# Replacements in a minibinder against bacterial glutathione peroxidase

The target is a bacterial glutathione peroxidase.

Target sequence: MKTAGLLIILLSMSLHTADTTTDSVHEFKTTNIDGEVTSLNKYEGKVLLIVNTASECGYTPQYEGLQALYEKYSNEELVVLGFPANNFGGQEPGTDKEIKQFCKVNYDVSFPMFSKVSVKGDDQHPLFSYLTTADNPDFTGEIKWNFEKFLIDTNGKLIHRYRSDVKPQSDEILRAIEKELNS

Starting binder sequence: QSLFPLFLSEDATYEEMMRYLAQRFEKMMQALREEDGDLDPEAVMADMELQLEWYREEFERRERARQ

Folding the sequences together gives this model.
Amino acid sequence: MKTAGLLIILLSMSLHTADTTTDSVHEFKTTNIDGEVTSLNKYEGKVLLIVNTASECGYTPQYEGLQALYEKYSNEELVVLGFPANNFGGQEPGTDKEIKQFCKVNYDVSFPMFSKVSVKGDDQHPLFSYLTTADNPDFTGEIKWNFEKFLIDTNGKLIHRYRSDVKPQSDEILRAIEKELNS
Amino acid sequence: QSLFPLFLSEDATYEEMMRYLAQRFEKMMQALREEDGDLDPEAVMADMELQLEWYREEFERRERARQ
């Protein structure tokens, strides 16, 4: 009788494995461009477009389309999140203060900007380690250049990736956003 | 709303703009060599082509504004 009870306890313990997976951006902590630590869980229930950015890049004019996209959904249904990164050709050399000023003066950016991060290599920010390895319908792998886009559903799940040459207001991105907002 | 904050005077000639752009391209090519092939060459070339287009368009915009 005592040996049978111990077996039941061991079996129940082996069946109590919590399968926790990080399949949401909401669990990541970030630092905004003003130096304040924030958690992305504040964006629960919103569609997110996460973009690695640079001030001195051929794609930098995409800030105009990103801002227009953010304004189009200004009732807080979509949020654009800009993460400056200096990983590609040294095209983001400035401080967070200089980057913030650049974005405001040249593109009137009002969507959330973040403290400069690394998006590849040994010092890659954990959010971008997740974003580049997370299973999704499009592709996985390293970011290749500035202005790649990551579309995040209302549950914080990565649902689309776009390389730099896909413009923010392309039909491809707009249709994906509208599908998520209507689901 | 321009491609970059302009580091040149508003009166910069096309030649001065192209010289500035050439300096930026030289830095980019140096980075491509020094980063042990970590940069994607196709992405570098696409970026350089976009920058060239933007400087050409910016010069034309300034010429129209001067009338």

Binding was never measured here: every structure and outcome is a computed prediction.

## Candidate 1: L39Q

The binder is altered by L39Q, and its predicted grip on the target stays about as it was.

Position 39 lies in the loop between the binder's helices. Leucine rests against target F88, and so does the polar glutamine, which suggests that this contact does not need a hydrophobic side chain. Binder M28 and L32 pick up target G89, while binder F4 loses target C57. The starting design remains the template, the best design so far, on which the next candidate is built.

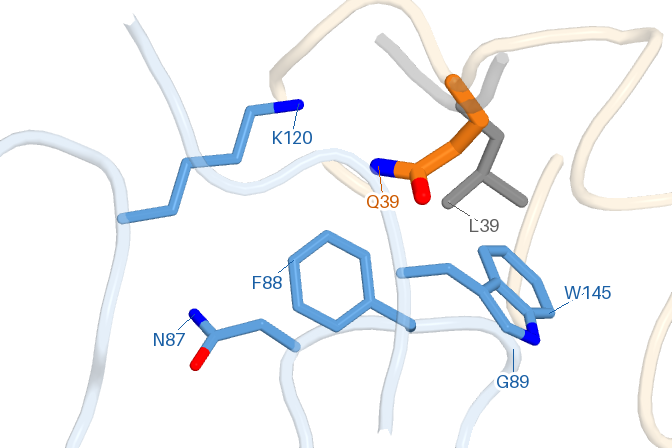
Binder L39Q, with the old side chain in gray, the new one in orange, and target residues including F88, G89 and W145 in blue. In every panel, a dashed line is a polar contact in that particular model; some don't hold up in repeat predictions, and the text doesn't count them.

## Candidate 2: F4Y, D40E, D47M

With F4Y, D40E and D47M, the predicted binding outlook is strongly negative.

The binder no longer settles into a reliable position. In the template, loop residue F4 lies against target E56 and C57, and loop residue D40 only grazes target K144. D47, in helix 2, does much more: it sits against target C57 and W145 and hydrogen-bonds to Q91, W145 and the backbone of G58. Methionine cannot reproduce a carboxylate's hydrogen bonds, making D47M the likeliest cause, though it is not tested alone. The template is unchanged.

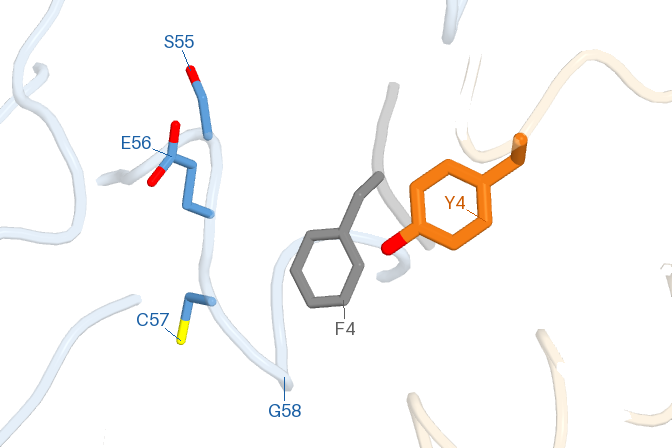
Binder F4Y near target S55, E56, C57 and G58, with the variant laid onto the template's pose.

## Candidate 3: F4S, K27H, A46R

Put simply, F4S, K27H and A46R are expected to leave the binder sticking about as tightly as before.

The small serine at position 4 touches target F102 instead of E56 and C57, and neighboring binder P5 takes up the E56 contact. Position 27, in helix 1, has no lasting contact as lysine or histidine. In helix 2, A46 hardly reaches target Y59, whereas the long, positive arginine forms a salt bridge with target D165. That bridge brings no net gain in this combination, and the template stays.

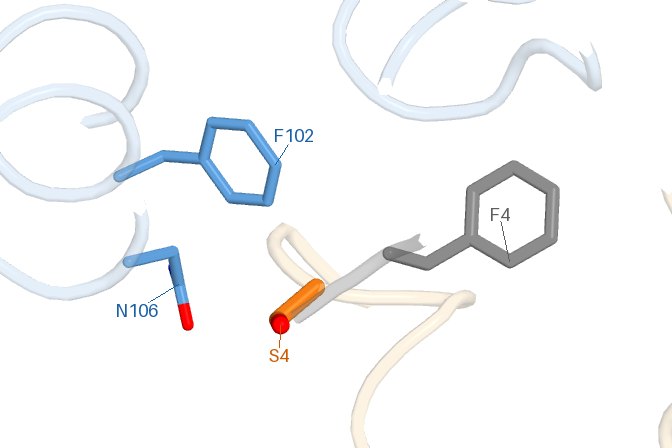
Binder F4S near target F102 and N106, with the old binder laid onto the new pose.

## Candidate 4: F4Y, E35V, A43D

The binder receives F4Y, E35V and A43D, and its modelled grip is essentially unchanged.

Y4 leans on target F102 instead of E56 and C57, so tyrosine can be accommodated here. In helix 1, valine gives up E35's faint contact with target N87 and G89. In helix 2, D43 keeps alanine's contact with target W145 and adds a salt bridge to the positive K144.

Binder D40 also pairs with K144, and binder Q51 meets target C57, but binder D38 loses its backbone hydrogen bond to target K120. Gains and losses may cancel, and nothing is carried forward.

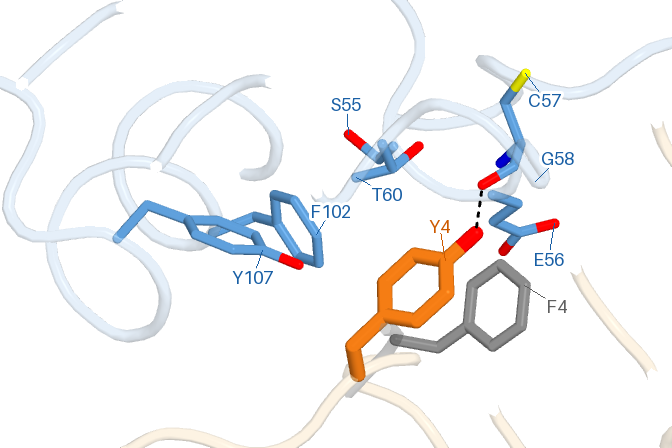
Binder F4Y among target residues including E56, C57 and F102.

## Candidate 5: F4W, P5L, D47Q

For F4W, P5L and D47Q, the computed outlook for binding is much poorer.

No dependable pose emerges. Tryptophan adds bulk where F4 meets target E56 and C57, and leucine replaces a loop proline that has no regular target contact. Glutamine at 47 can form hydrogen bonds, but it is longer than aspartate and uncharged, so it may not fit the arrangement of target G58, Q91 and W145. Suspicion again falls on position 47, without proof. The template is retained.

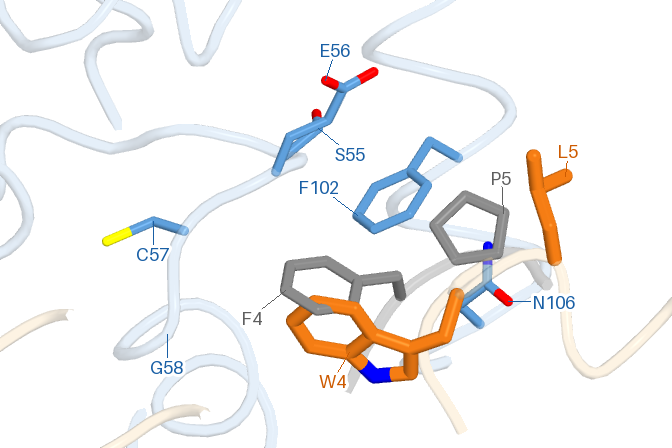
Binder F4W and P5L, with target residues including E56, C57 and F102.

## Candidate 6: L3I, F4L, A43L

In short, L3I, F4L and A43L are predicted to make the binder stick neither more nor less tightly.

The binder shifts on the target. I3 settles against target Y107, which L3 only brushed, and L4 trades the E56 and C57 contacts for a backbone hydrogen bond to target N106. The larger leucine at 43 reaches target K144 as well as W145. Binder L6, Y20 and L39 gain contacts with target S55, E56 and W145, respectively. The new arrangement appears to be an equivalent fit, so the template stands.

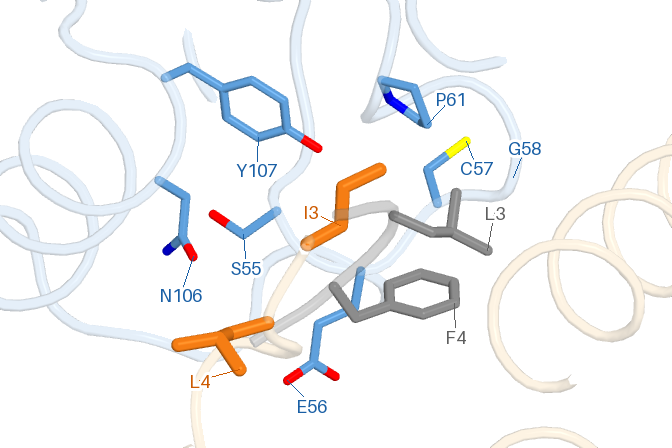
Binder F4L and L3I, with target residues including E56, N106 and Y107.

## Candidate 7: D47W

The binder is changed by D47W alone, and its predicted grip loosens greatly.

Again the binder finds no trustworthy position, and this time a single replacement is responsible. A bulky indole probably cannot fit where aspartate nestles against target C57 and W145, nor can it accept the hydrogen bonds that a carboxylate can. Methionine, glutamine and tryptophan have all accompanied the same collapse, which points to a need for a short, acidic side chain. The template keeps D47.

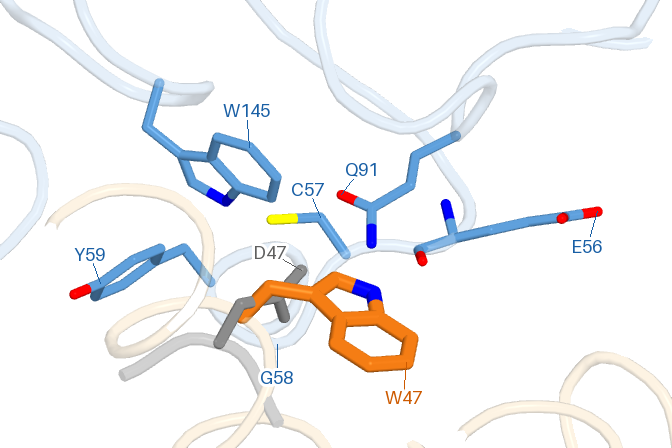
Binder D47W near target C57, G58, Q91 and W145, with the variant laid onto the template's pose.

## Candidate 8: F4H, F7H, A43F

The predicted binding outlook for F4H, F7H and A43F is roughly neutral.

H4 leaves target E56 and C57, using its polar ring to hydrogen-bond to the backbone of target S55 and lie against F102. H7, in the same loop, also meets F102, whereas F7 only skimmed E56. F43 extends alanine's W145 contact to target K144, as leucine did. Positions 4 and 43 seem to accept quite varied chemistry. The template does not change.

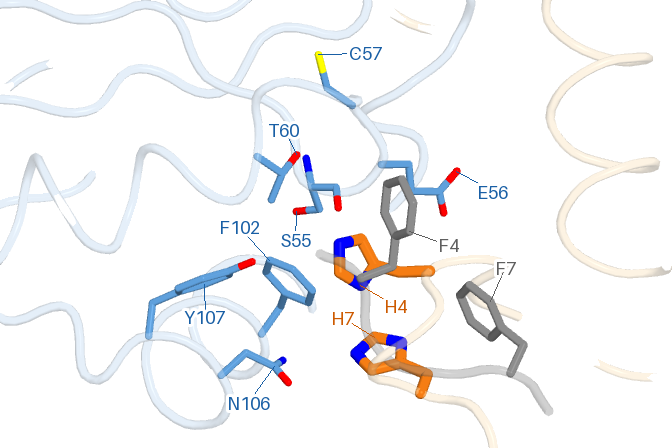
Binder F4H and F7H, with target residues including S55, E56 and F102.

## Candidate 9: L39W

Put simply, L39W is predicted to make this binder stick to the target more tightly.

Tryptophan gives up leucine's contact with target F88 and makes no persistent contact of its own. The gains appear in helix 1, where binder M28 and L32 meet target G89, and L32 also reaches target W145. The large ring may help seat that helix indirectly. However, L39Q produced the same G89 contacts with no predicted benefit, so contacts do not fully explain the result. This candidate becomes the template.

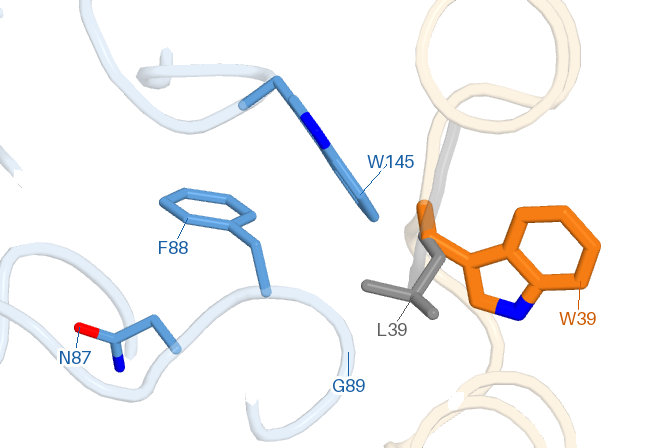
Binder L39W, with target N87, F88, G89 and W145.

## Candidate 10: S2A, L3F, L32I

The new template is altered by S2A, L3F and L32I, and its expected grip stays much the same.

S2 touches target N106 and Y107, while alanine keeps only Y107 and adds a backbone hydrogen bond to it. L3 scarcely meets target C57 and T60, but the broader F3 covers C57, G58 and P61 and makes a backbone hydrogen bond to Y107. Meanwhile, the beta-branched I32 keeps target G89 but loses W145, which may offset the gains in the loop. None of the replacements is kept.

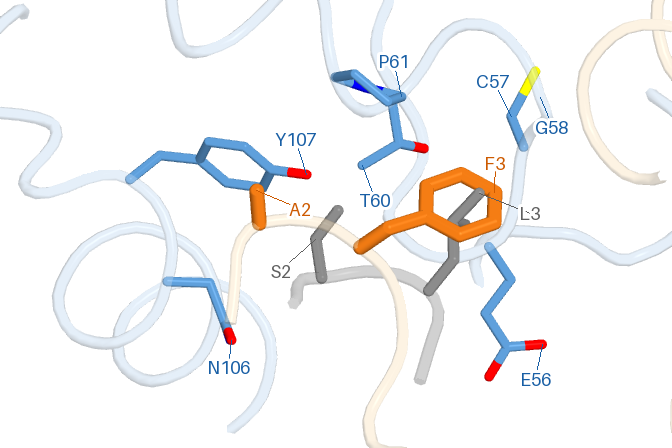
Binder L3F and S2A, with target residues including C57, P61 and Y107.

## Candidate 11: L50F

With L50F, the modelled binding outlook is sharply negative.

In helix 2, L50 fits against target G58 and Y59. Phenylalanine keeps G58 but exchanges Y59 for P61, suggesting that a flat, rigid ring suits this spot less well than a branched aliphatic chain. New contacts elsewhere do not compensate: binder L3 meets target Y107, binder W39 meets target W145, and binder K27 forms a salt bridge with target E56. The template keeps L50.

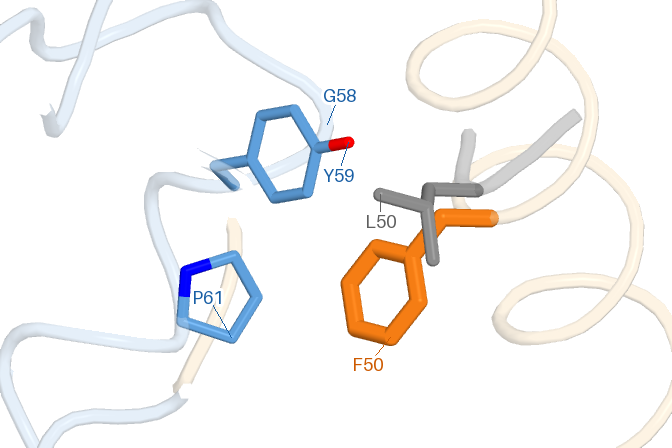
Binder L50F, with target G58, Y59 and P61.

## Candidate 12: M28W, A31G, E35P

In plain terms, M28W, A31G and E35P are predicted to make the binder stick far less tightly.

All three lie in helix 1, and the pose shifts. W28 keeps target G89, hydrogen-bonds to its backbone and touches Q91, but loses methionine's contact with W145. G31 loses alanine's contact with G89, and P35 loses glutamate's hydrogen bond to the G89 backbone. Binder L32 leaves target G89 and W145, while binder W39 moves onto those residues and F88.

Glycine and proline both tend to destabilize helices, and tryptophan may crowd the interface, but their effects cannot be separated here. The template stays.

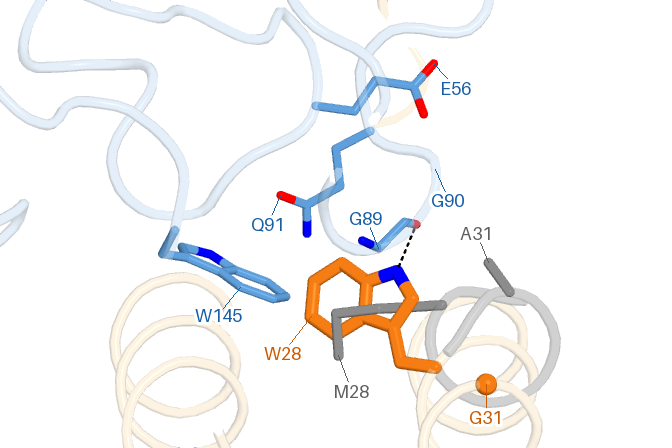
Binder M28W and A31G, with target residues including G89, Q91 and W145.

## Candidate 13: S2G, E35K, Q51G

The binder takes on S2G, E35K and Q51G, and its computed grip loosens.

Each position gives something up. G2 loses serine's contacts with target N106 and Y107, and K35 lacks glutamate's hydrogen bond to the target G89 backbone. In helix 2, Q51 lies against target C57 and G58, whereas glycine only just reaches G58 and may also soften the helix. Binder R24 gains packing against target E56, apparently too little to compensate. The template is retained.

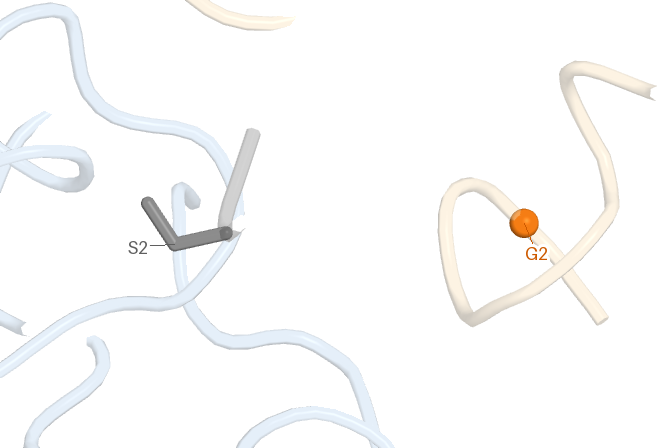
Binder S2G, with the old binder laid onto the new pose and no target residue close enough to draw.

## Candidate 14: F7Q, M28L, A43D

For F7Q, M28L and A43D, the predicted binding outlook is positive.

Position 7 has no stable target contact before or after. L28 keeps methionine's contacts with target G89 and W145 and adds Q91, so a compact hydrophobic side chain seems to suit this site. D43 stays against target W145 and forms a salt bridge with K144, as binder D40 now does too.

The same bridges appeared in candidate 4 without a net gain, so they may help only in some settings, and no single replacement can take the credit. All three are carried into the new template.

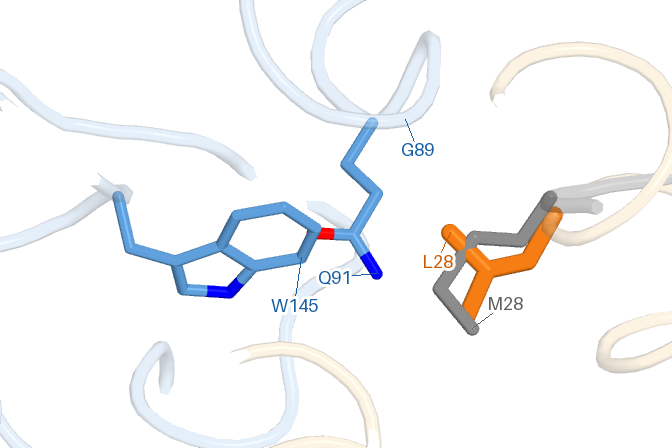
Binder M28L, with target G89, Q91 and W145.

## Candidate 15: L3F

Simply stated, L3F should leave the binder sticking about as before, according to the prediction.

In this template, L3 rests on target F102, and phenylalanine does the same. Either hydrophobic side chain appears sufficient, and the template keeps leucine.

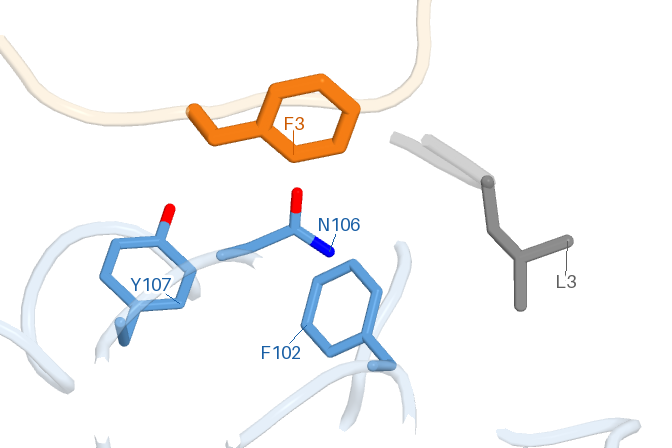
Binder L3F near target F102, N106 and Y107, with the old binder laid onto the new pose.

## The resulting design

Candidate 14 is the best overall, carrying F7Q, M28L, L39W and A43D. It is predicted to bind better than the starting design, with a confidently modelled interface.

Final binder sequence: QSLFPLQLSEDATYEEMMRYLAQRFEKLMQALREEDGDWDPEDVMADMELQLEWYREEFERRERARQ

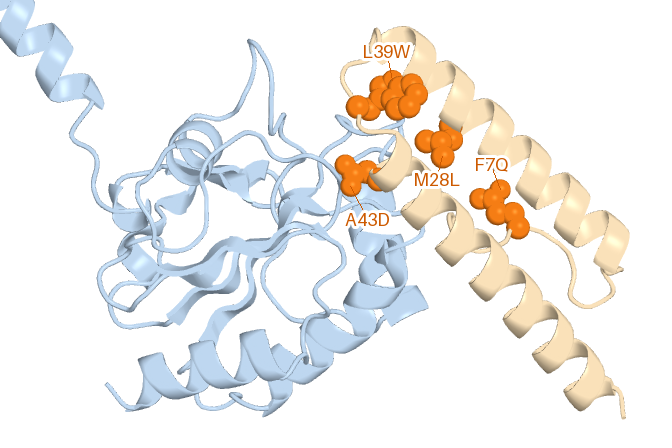
The whole final complex, with the target in pale blue, the binder in pale orange, and side chains that differ from the start as orange spheres.

## What this target wants from a binder

The predictions favor keeping two helix 2 residues above all. Binder D47 supplies a short carboxylate for hydrogen bonds to target G58, Q91 and W145, and L50 supplies an aliphatic fit against target G58 and Y59. Binder V44 and Q51 support them by covering target W145 and C57.

In helix 1, the favored design places hydrophobic L28, A31 and L32 over target G89, with both leucines also reaching W145. Binder E35 and R24 hydrogen-bond to the backbones of target G89 and E56, and binder K27 pairs with E56's charge.

Tryptophan is favored at binder position 39, apparently for indirect reasons. Aspartates at 38, 40 and 43 complement target K120 and K144, although their individual value is unproven and D38 sits near the like-charged target E142. The binder's N-terminal loop is more forgiving, with L3 and F4 on target F102 and several alternatives tolerated.

The predictions argue against replacing D47 or putting phenylalanine at 50. Less certainly, because these replacements came in groups, they also discourage tryptophan at 28 and glycine or proline at helical contact positions.